The target is small ubiquitin-related modifier (SUMO).

Target sequence: MSDEKNSKPGQEVKSEGSDHINLKVTGSDGSVVQFKIKRHTPLRKLMQAYCDRQGQSMSLIRFRFDGQAINENDTPNKLEMEDEDTIDVFTQQTGGRRS

Starting nanobody, numbered sequentially along its chain: EVQLLESGGGLVQPGGSLRLSCAASGFLIRNNIMSWVRQAPGKGPEWVSGIDSRFEIIYYADSVQGRFTISRDNSKNTLYLQMNSLRAEDTAVYYCARLRVASRGGGRRSEESFSRGQGTLVTVSS

Structure prediction before any mutation:
């Protein structure tokens, strides 16, 4: 069962580790959600997963890294993100509430 | 009918480990957002971890990051939570849950948005 090379995806969701990154997503209310994603995963997917977990529409939320807006096709590799880096979340003006 | 059966809870000392299991029937976990939720005595429910199968993304509450690992075995239709470095604060009833996302956006939220099992008790005490 111990094997660093090949893993059977049907047995467990393996933390394939070698290309994964842990990112913090911090809301303006101080909440933090930890995400584990692959370094080449489009950040649009992380943003959508966050919005669905929060029960919020993606159109009402903006995501920033190092003060700059994240483009939907950016990846952790493209932005040179490091493990435990933080993405900041801001609500848009109309209806801006977190729940 | 949809059923979620949690198991693997018990009494363990601080610093110890437990592995929780959730056997699902009536649906395929690989097609759903699956999560673990816990409720400590006298407190409201706390979302612990989840797997979003649409995007192959895993997420954790900040309080358990680095200590807990969520996983699944699609061939056994079973969700797992490996809990390491347990602390007294982890004492709770742990529930396996399925979150339904509305197919058209806007959707339902709250109580009609998920199903859960009866839970399994984890007690961390010396």

All structures here are computed, so every effect on binding is a prediction rather than a measurement.

## Variant 1: I57E

Binder Ile57, in the CDR2 loop, nestles against target Phe35, Ile37, Lys45 and Leu46, so what does I57E do? Predicted affinity decreases sharply, and the nanobody has no reliable placement. Burying a charge in this largely hydrophobic patch is probably too costly. The starting sequence remains the working design.

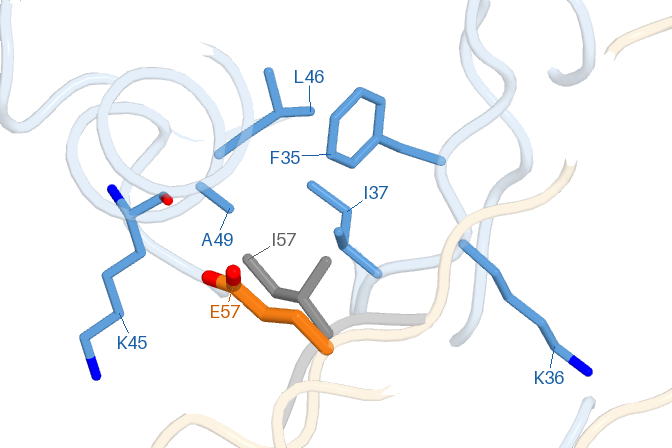
I57E overlaid on the earlier pose near target Phe35, Ile37 and Leu46, with the old side chain gray, the new orange and target residues blue. In every panel, a dashed line is a polar contact in that particular model; the text counts only contacts that most of the models share.

## Variant 2: D52G/R54S/I58L

In CDR2, binder Asp52 lies near the target's own Asp52, binder Arg54 forms a salt bridge with that target aspartate, and binder Ile58 shares a backbone hydrogen bond with target Lys36. How does D52G/R54S/I58L fare? It comes out far behind in the prediction, without a settled binding mode. Losing the salt bridge may contribute, but the three effects are entangled.

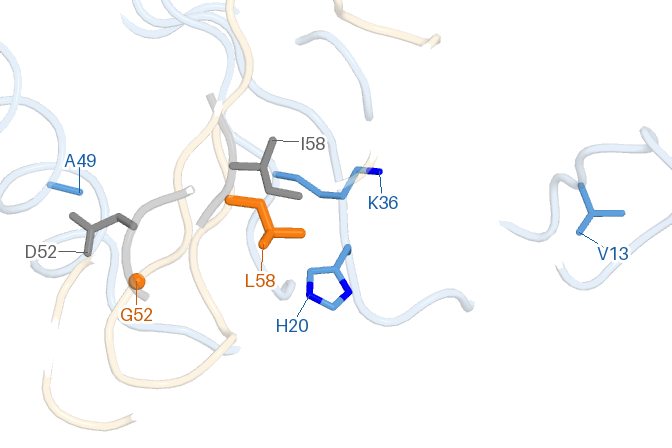
I58L and D52G, with target Val13, His20, Lys36 and Ala49.

## Variant 3: S113E

Does S113E matter, given that binder Ser113, in CDR3, has no lasting contact with the target? The change is predicted to be harmless, but brings no gain and is not kept. Glutamate finds no steady partner either, which likely explains the tie.

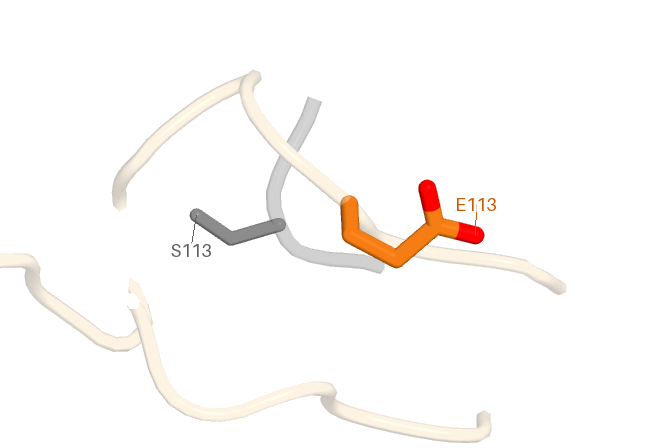
S113E, with no target residue near enough to draw.

## Variant 4: D52S

What if D52S alone removes the binder's negative charge beside target Asp52? The prediction puts this variant far behind, with no dependable pose. Relieving repulsion would ordinarily help, so the contacts do not explain the result.

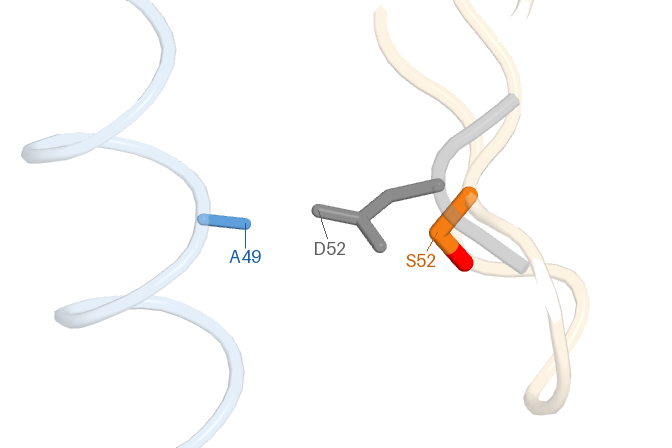
D52S overlaid on the earlier pose beside target Ala49.

## Variant 5: Y59R

Binder Tyr59, in CDR2, rests on target Val33, Phe35 and Arg53. What follows from Y59R? Predicted affinity decreases greatly, and no convincing complex forms. Arginine likely sacrifices the ring's packing while bringing a positive charge close to target Arg53.

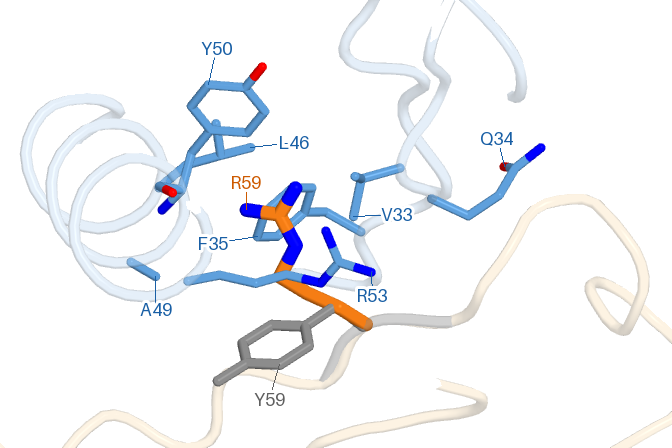
Y59R overlaid on the earlier pose near target Val33, Phe35 and Arg53.

## Variant 6: I58E

Binder Ile58 holds target Lys36 backbone to backbone, so how does I58E compare? Predicted affinity is about level, and the working design stays. The pose shifts: Glu58 keeps the hydrogen bond and lies against target Lys36, while binder Ile33 meets target Asp52. A bond made by the backbone probably leaves some freedom in the side chain.

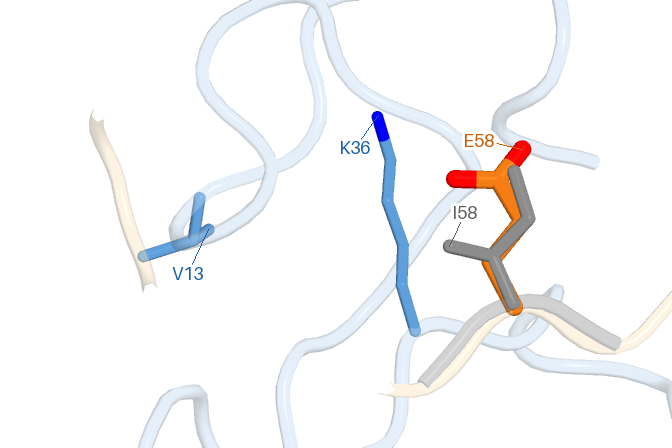
I58E with target Val13 and Lys36.

## Variant 7: I57Y/Y59D/R109N

Binder Ile57 and Tyr59 both press on target Phe35, while Arg109 in CDR3 grazes target Gly55. What is the effect of I57Y/Y59D/R109N? The combination is predicted to be very harmful, and its placement is uncertain. Crowding at binder position 57 and charge at 59 are plausible causes, though neither is isolated.

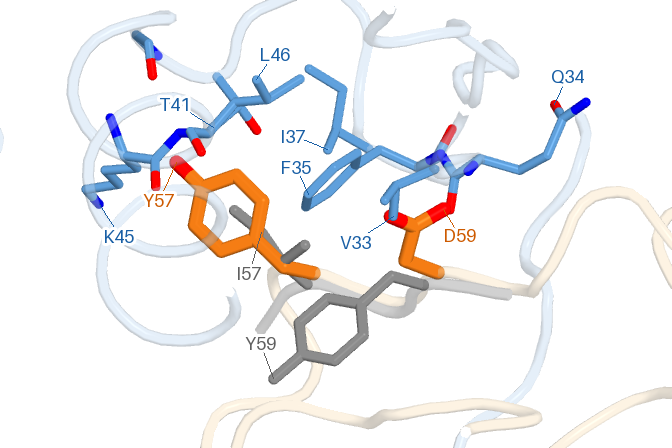
I57Y and Y59D overlaid on the earlier pose near target Val33, Phe35, Ile37 and Leu46.

## Variant 8: R109K

With binder Arg109 only brushing target Gly55, what does R109K do? It comes out ahead in the prediction and becomes the working design. Lysine keeps the positive charge but makes no steady contact in this model, so the interface offers no clear reason.

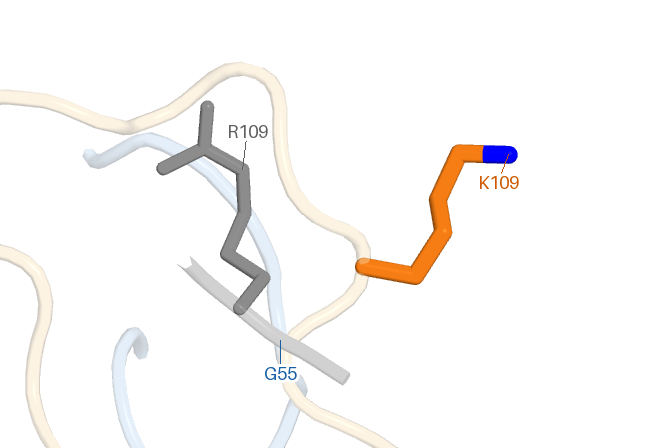
R109K near target Gly55, with the old binder overlaid on the new pose.

## Variant 9: I58A/E111L/F114V

Binder Ile58 bonds to the backbone of target Lys36, whereas Glu111 and Phe114 in CDR3 have no regular target partners. Where does I58A/E111L/F114V land? Predicted affinity increases greatly, and all three changes enter the working design.

Binder Ala58 retains the backbone bond. Binder Leu111 forms another with target Asp52 and nestles against target Asp52 and Arg53. In the binder's framework, Tyr60 gains packing and Gln65 a hydrogen bond, both with target Gln34. Leucine plausibly suits the acidic neighbor better than glutamate does, but no single change can take the credit.

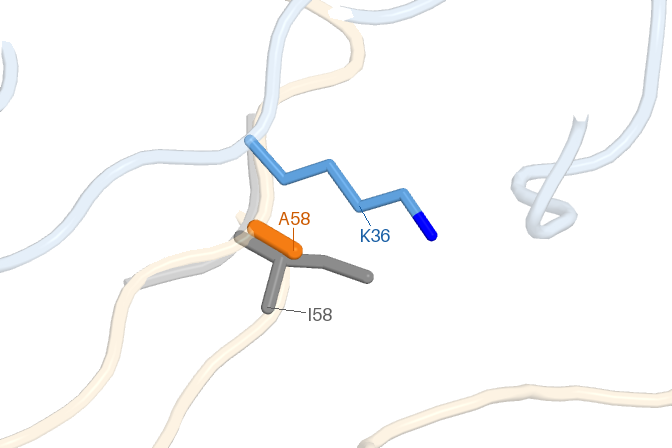
I58A beside target Lys36.

## Variant 10: K109T

Binder Lys109 now skims target Cys51, Asp52, Gly55 and Gln56. What happens with K109T? The change is predicted to be helpful and is carried forward. Thr109 hydrogen-bonds to target Asp52 and pairs backbones with target Gln56, which binder Arg108 now also contacts. The short hydroxyl-bearing side chain probably helps seat CDR3 against this stretch.

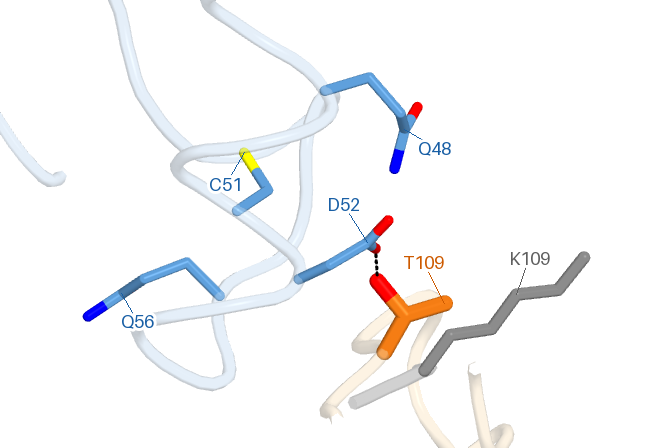
K109T with target Gln48, Cys51, Asp52 and Gln56.

## Variant 11: F55P

Binder Phe55, in CDR2, covers Lys45, Gln48 and Ala49 on the target helix, so how does F55P fare? It falls far behind in the prediction, with no clear docking position. Proline removes the broad aromatic surface and may also distort the loop.

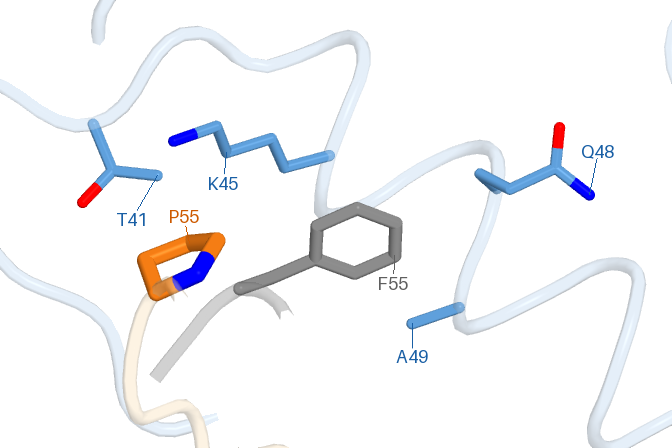
F55P overlaid on the earlier pose near target Lys45, Gln48 and Ala49.

## Variant 12: L111V

What does L111V do where binder Leu111 lies against target Asp52 and Arg53? Predicted affinity decreases steeply. Valine keeps the backbone bond and packing with target Asp52 but loses target Arg53. Binder Trp47 also parts from target Val33, and the two Asp52 residues separate, while binder Glu56 gains a salt bridge to target Lys38. Leucine's extra reach seems to matter.

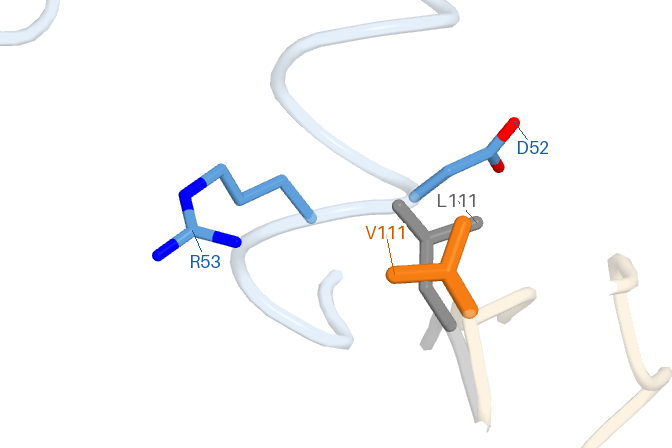
L111V with target Asp52 and Arg53.

## Variant 13: Y59I

Binder Tyr59 now spans target Phe35 and Arg53. How does Y59I compare? It comes out behind in the prediction. Isoleucine holds on to target Phe35 alone, binder Trp47 loses target Val33, and binder Gln65 loses its hydrogen bond to target Gln34. A smaller hydrophobic group apparently does only part of the ring's job.

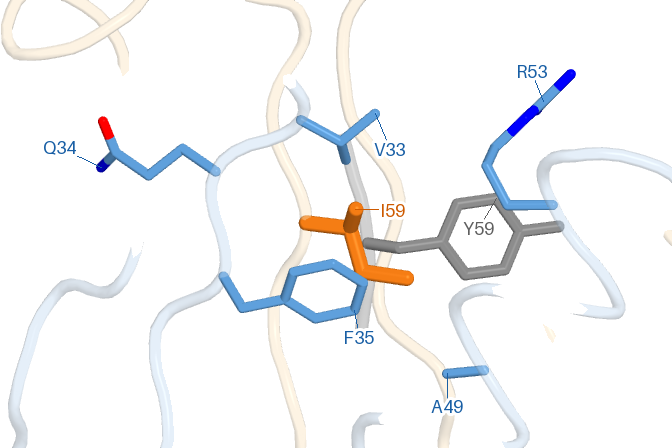
Y59I with target Val33, Phe35 and Arg53.

## Variant 14: Y59K

What about Y59K, at the same contact with target Phe35 and Arg53? This change is predicted to be very harmful, leaving no trustworthy pose. As with arginine, a flexible positive side chain is probably a poor match for a hydrophobic ring and another positive charge.

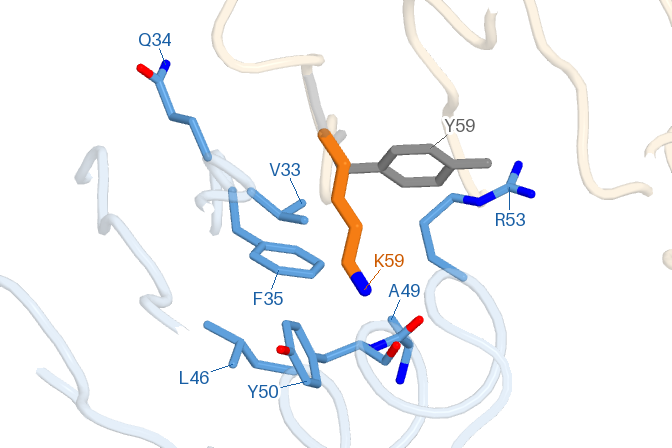
Y59K overlaid on the earlier pose near target Phe35, Tyr50 and Arg53.

## Variant 15: R54H/Y59S/S110K

Binder Arg54 pairs with target Asp52, binder Tyr59 rests on target Phe35 and Arg53, and Ser110 in CDR3 lightly meets target Asp52 and Gly55. What does R54H/Y59S/S110K bring? There is a large decrease in predicted affinity, and the complex is poorly defined. Giving up both the salt bridge and the ring could explain it, though their shares are unknown.

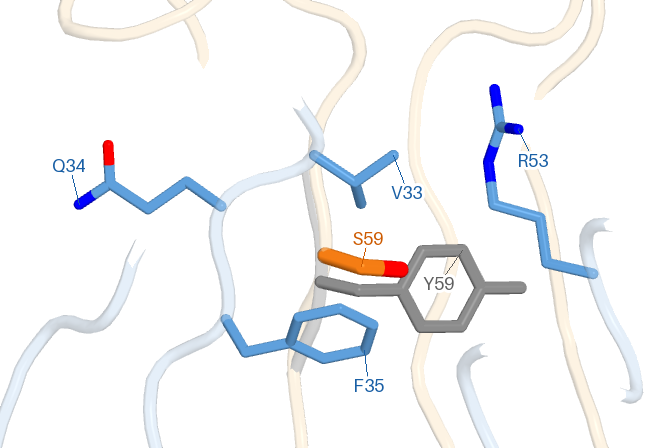
Y59S with target Val33, Gln34, Phe35 and Arg53.

## Variant 16: F55G/E56D/G107Y

Binder Phe55 lies on the target helix, its neighbor Glu56 has no consistent partner, and the backbone of Gly107 in CDR3 hydrogen-bonds to target Ser57. How does F55G/E56D/G107Y do? It comes out far behind in the prediction and cannot be placed reliably. Loss of the phenyl ring would fit the F55P result, but replacing the flexible glycine may matter too.

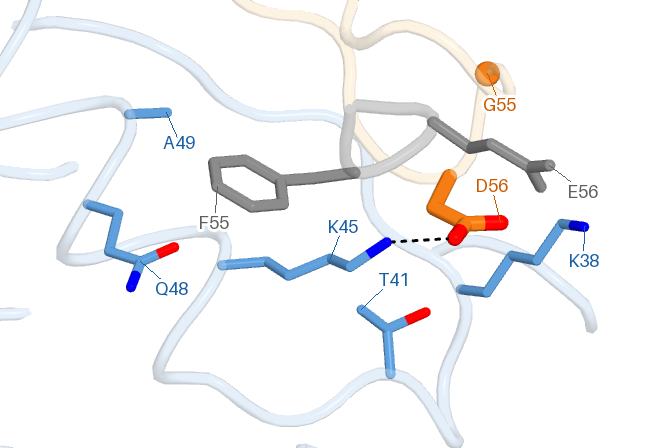
E56D and F55G with target Lys38, Lys45, Gln48 and Ala49.

## Variant 17: L99N

Binder Leu99, in CDR3, makes only glancing contact with target Arg53, so does L99N register? It is predicted to be harmful and is not kept. Asparagine has no lasting target contact, although binder Tyr59 picks up target Val33. These small shifts do not explain the loss; leucine may support the loop's shape.

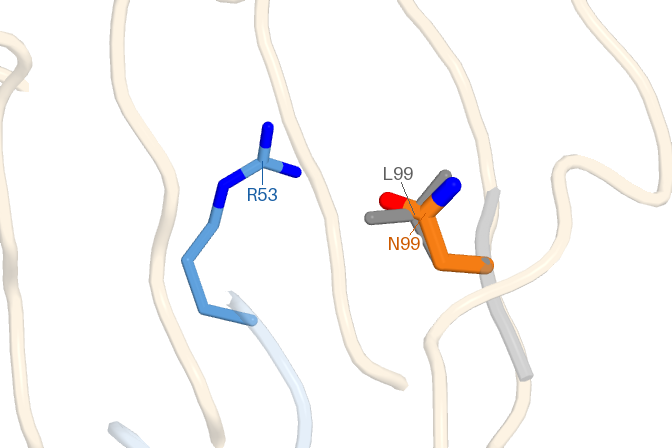
L99N beside target Arg53.

## The resulting design

Variant 10 is the best overall and comes out far ahead of the start in the prediction, with a confidently modeled interface. Relative to the start, it carries I58A/R109T/E111L/F114V.

Final sequence: EVQLLESGGGLVQPGGSLRLSCAASGFLIRNNIMSWVRQAPGKGPEWVSGIDSRFEIAYYADSVQGRFTISRDNSKNTLYLQMNSLRAEDTAVYYCARLRVASRGGGRTSLESVSRGQGTLVTVSS

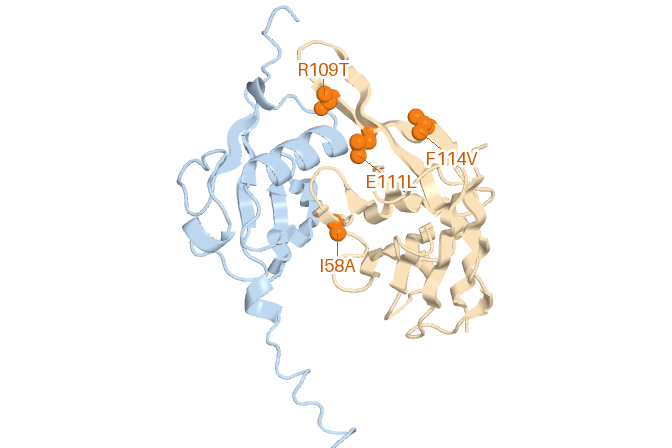
The final complex, with the target pale blue, the binder pale orange and the side chains of I58A/R109T/E111L/F114V as orange spheres.

## What this target wants

The predictions favor a hydrophobic CDR2 face set against the target's strand and helix. On the binder, that means aromatic Phe55 on the helix, aliphatic Ile57 against target Phe35, Ile37 and Leu46, and aromatic Tyr59 spanning target Phe35 and Arg53. Binder positions 58 and 60 add backbone bonds to target Lys36 and Gln34, with some side-chain freedom at 58.

Around target Asp52, the models favor a salt bridge from binder Arg54, a small hydrogen-bonding residue such as binder Thr109, and binder Leu111, long enough to reach target Arg53 as well.

In the binder, the predictions argue against glutamate at 57, charged or smaller residues at 59, proline at 55 and valine at 111. They also favor keeping binder Asp52 and Leu99, whose value is not evident from their target contacts.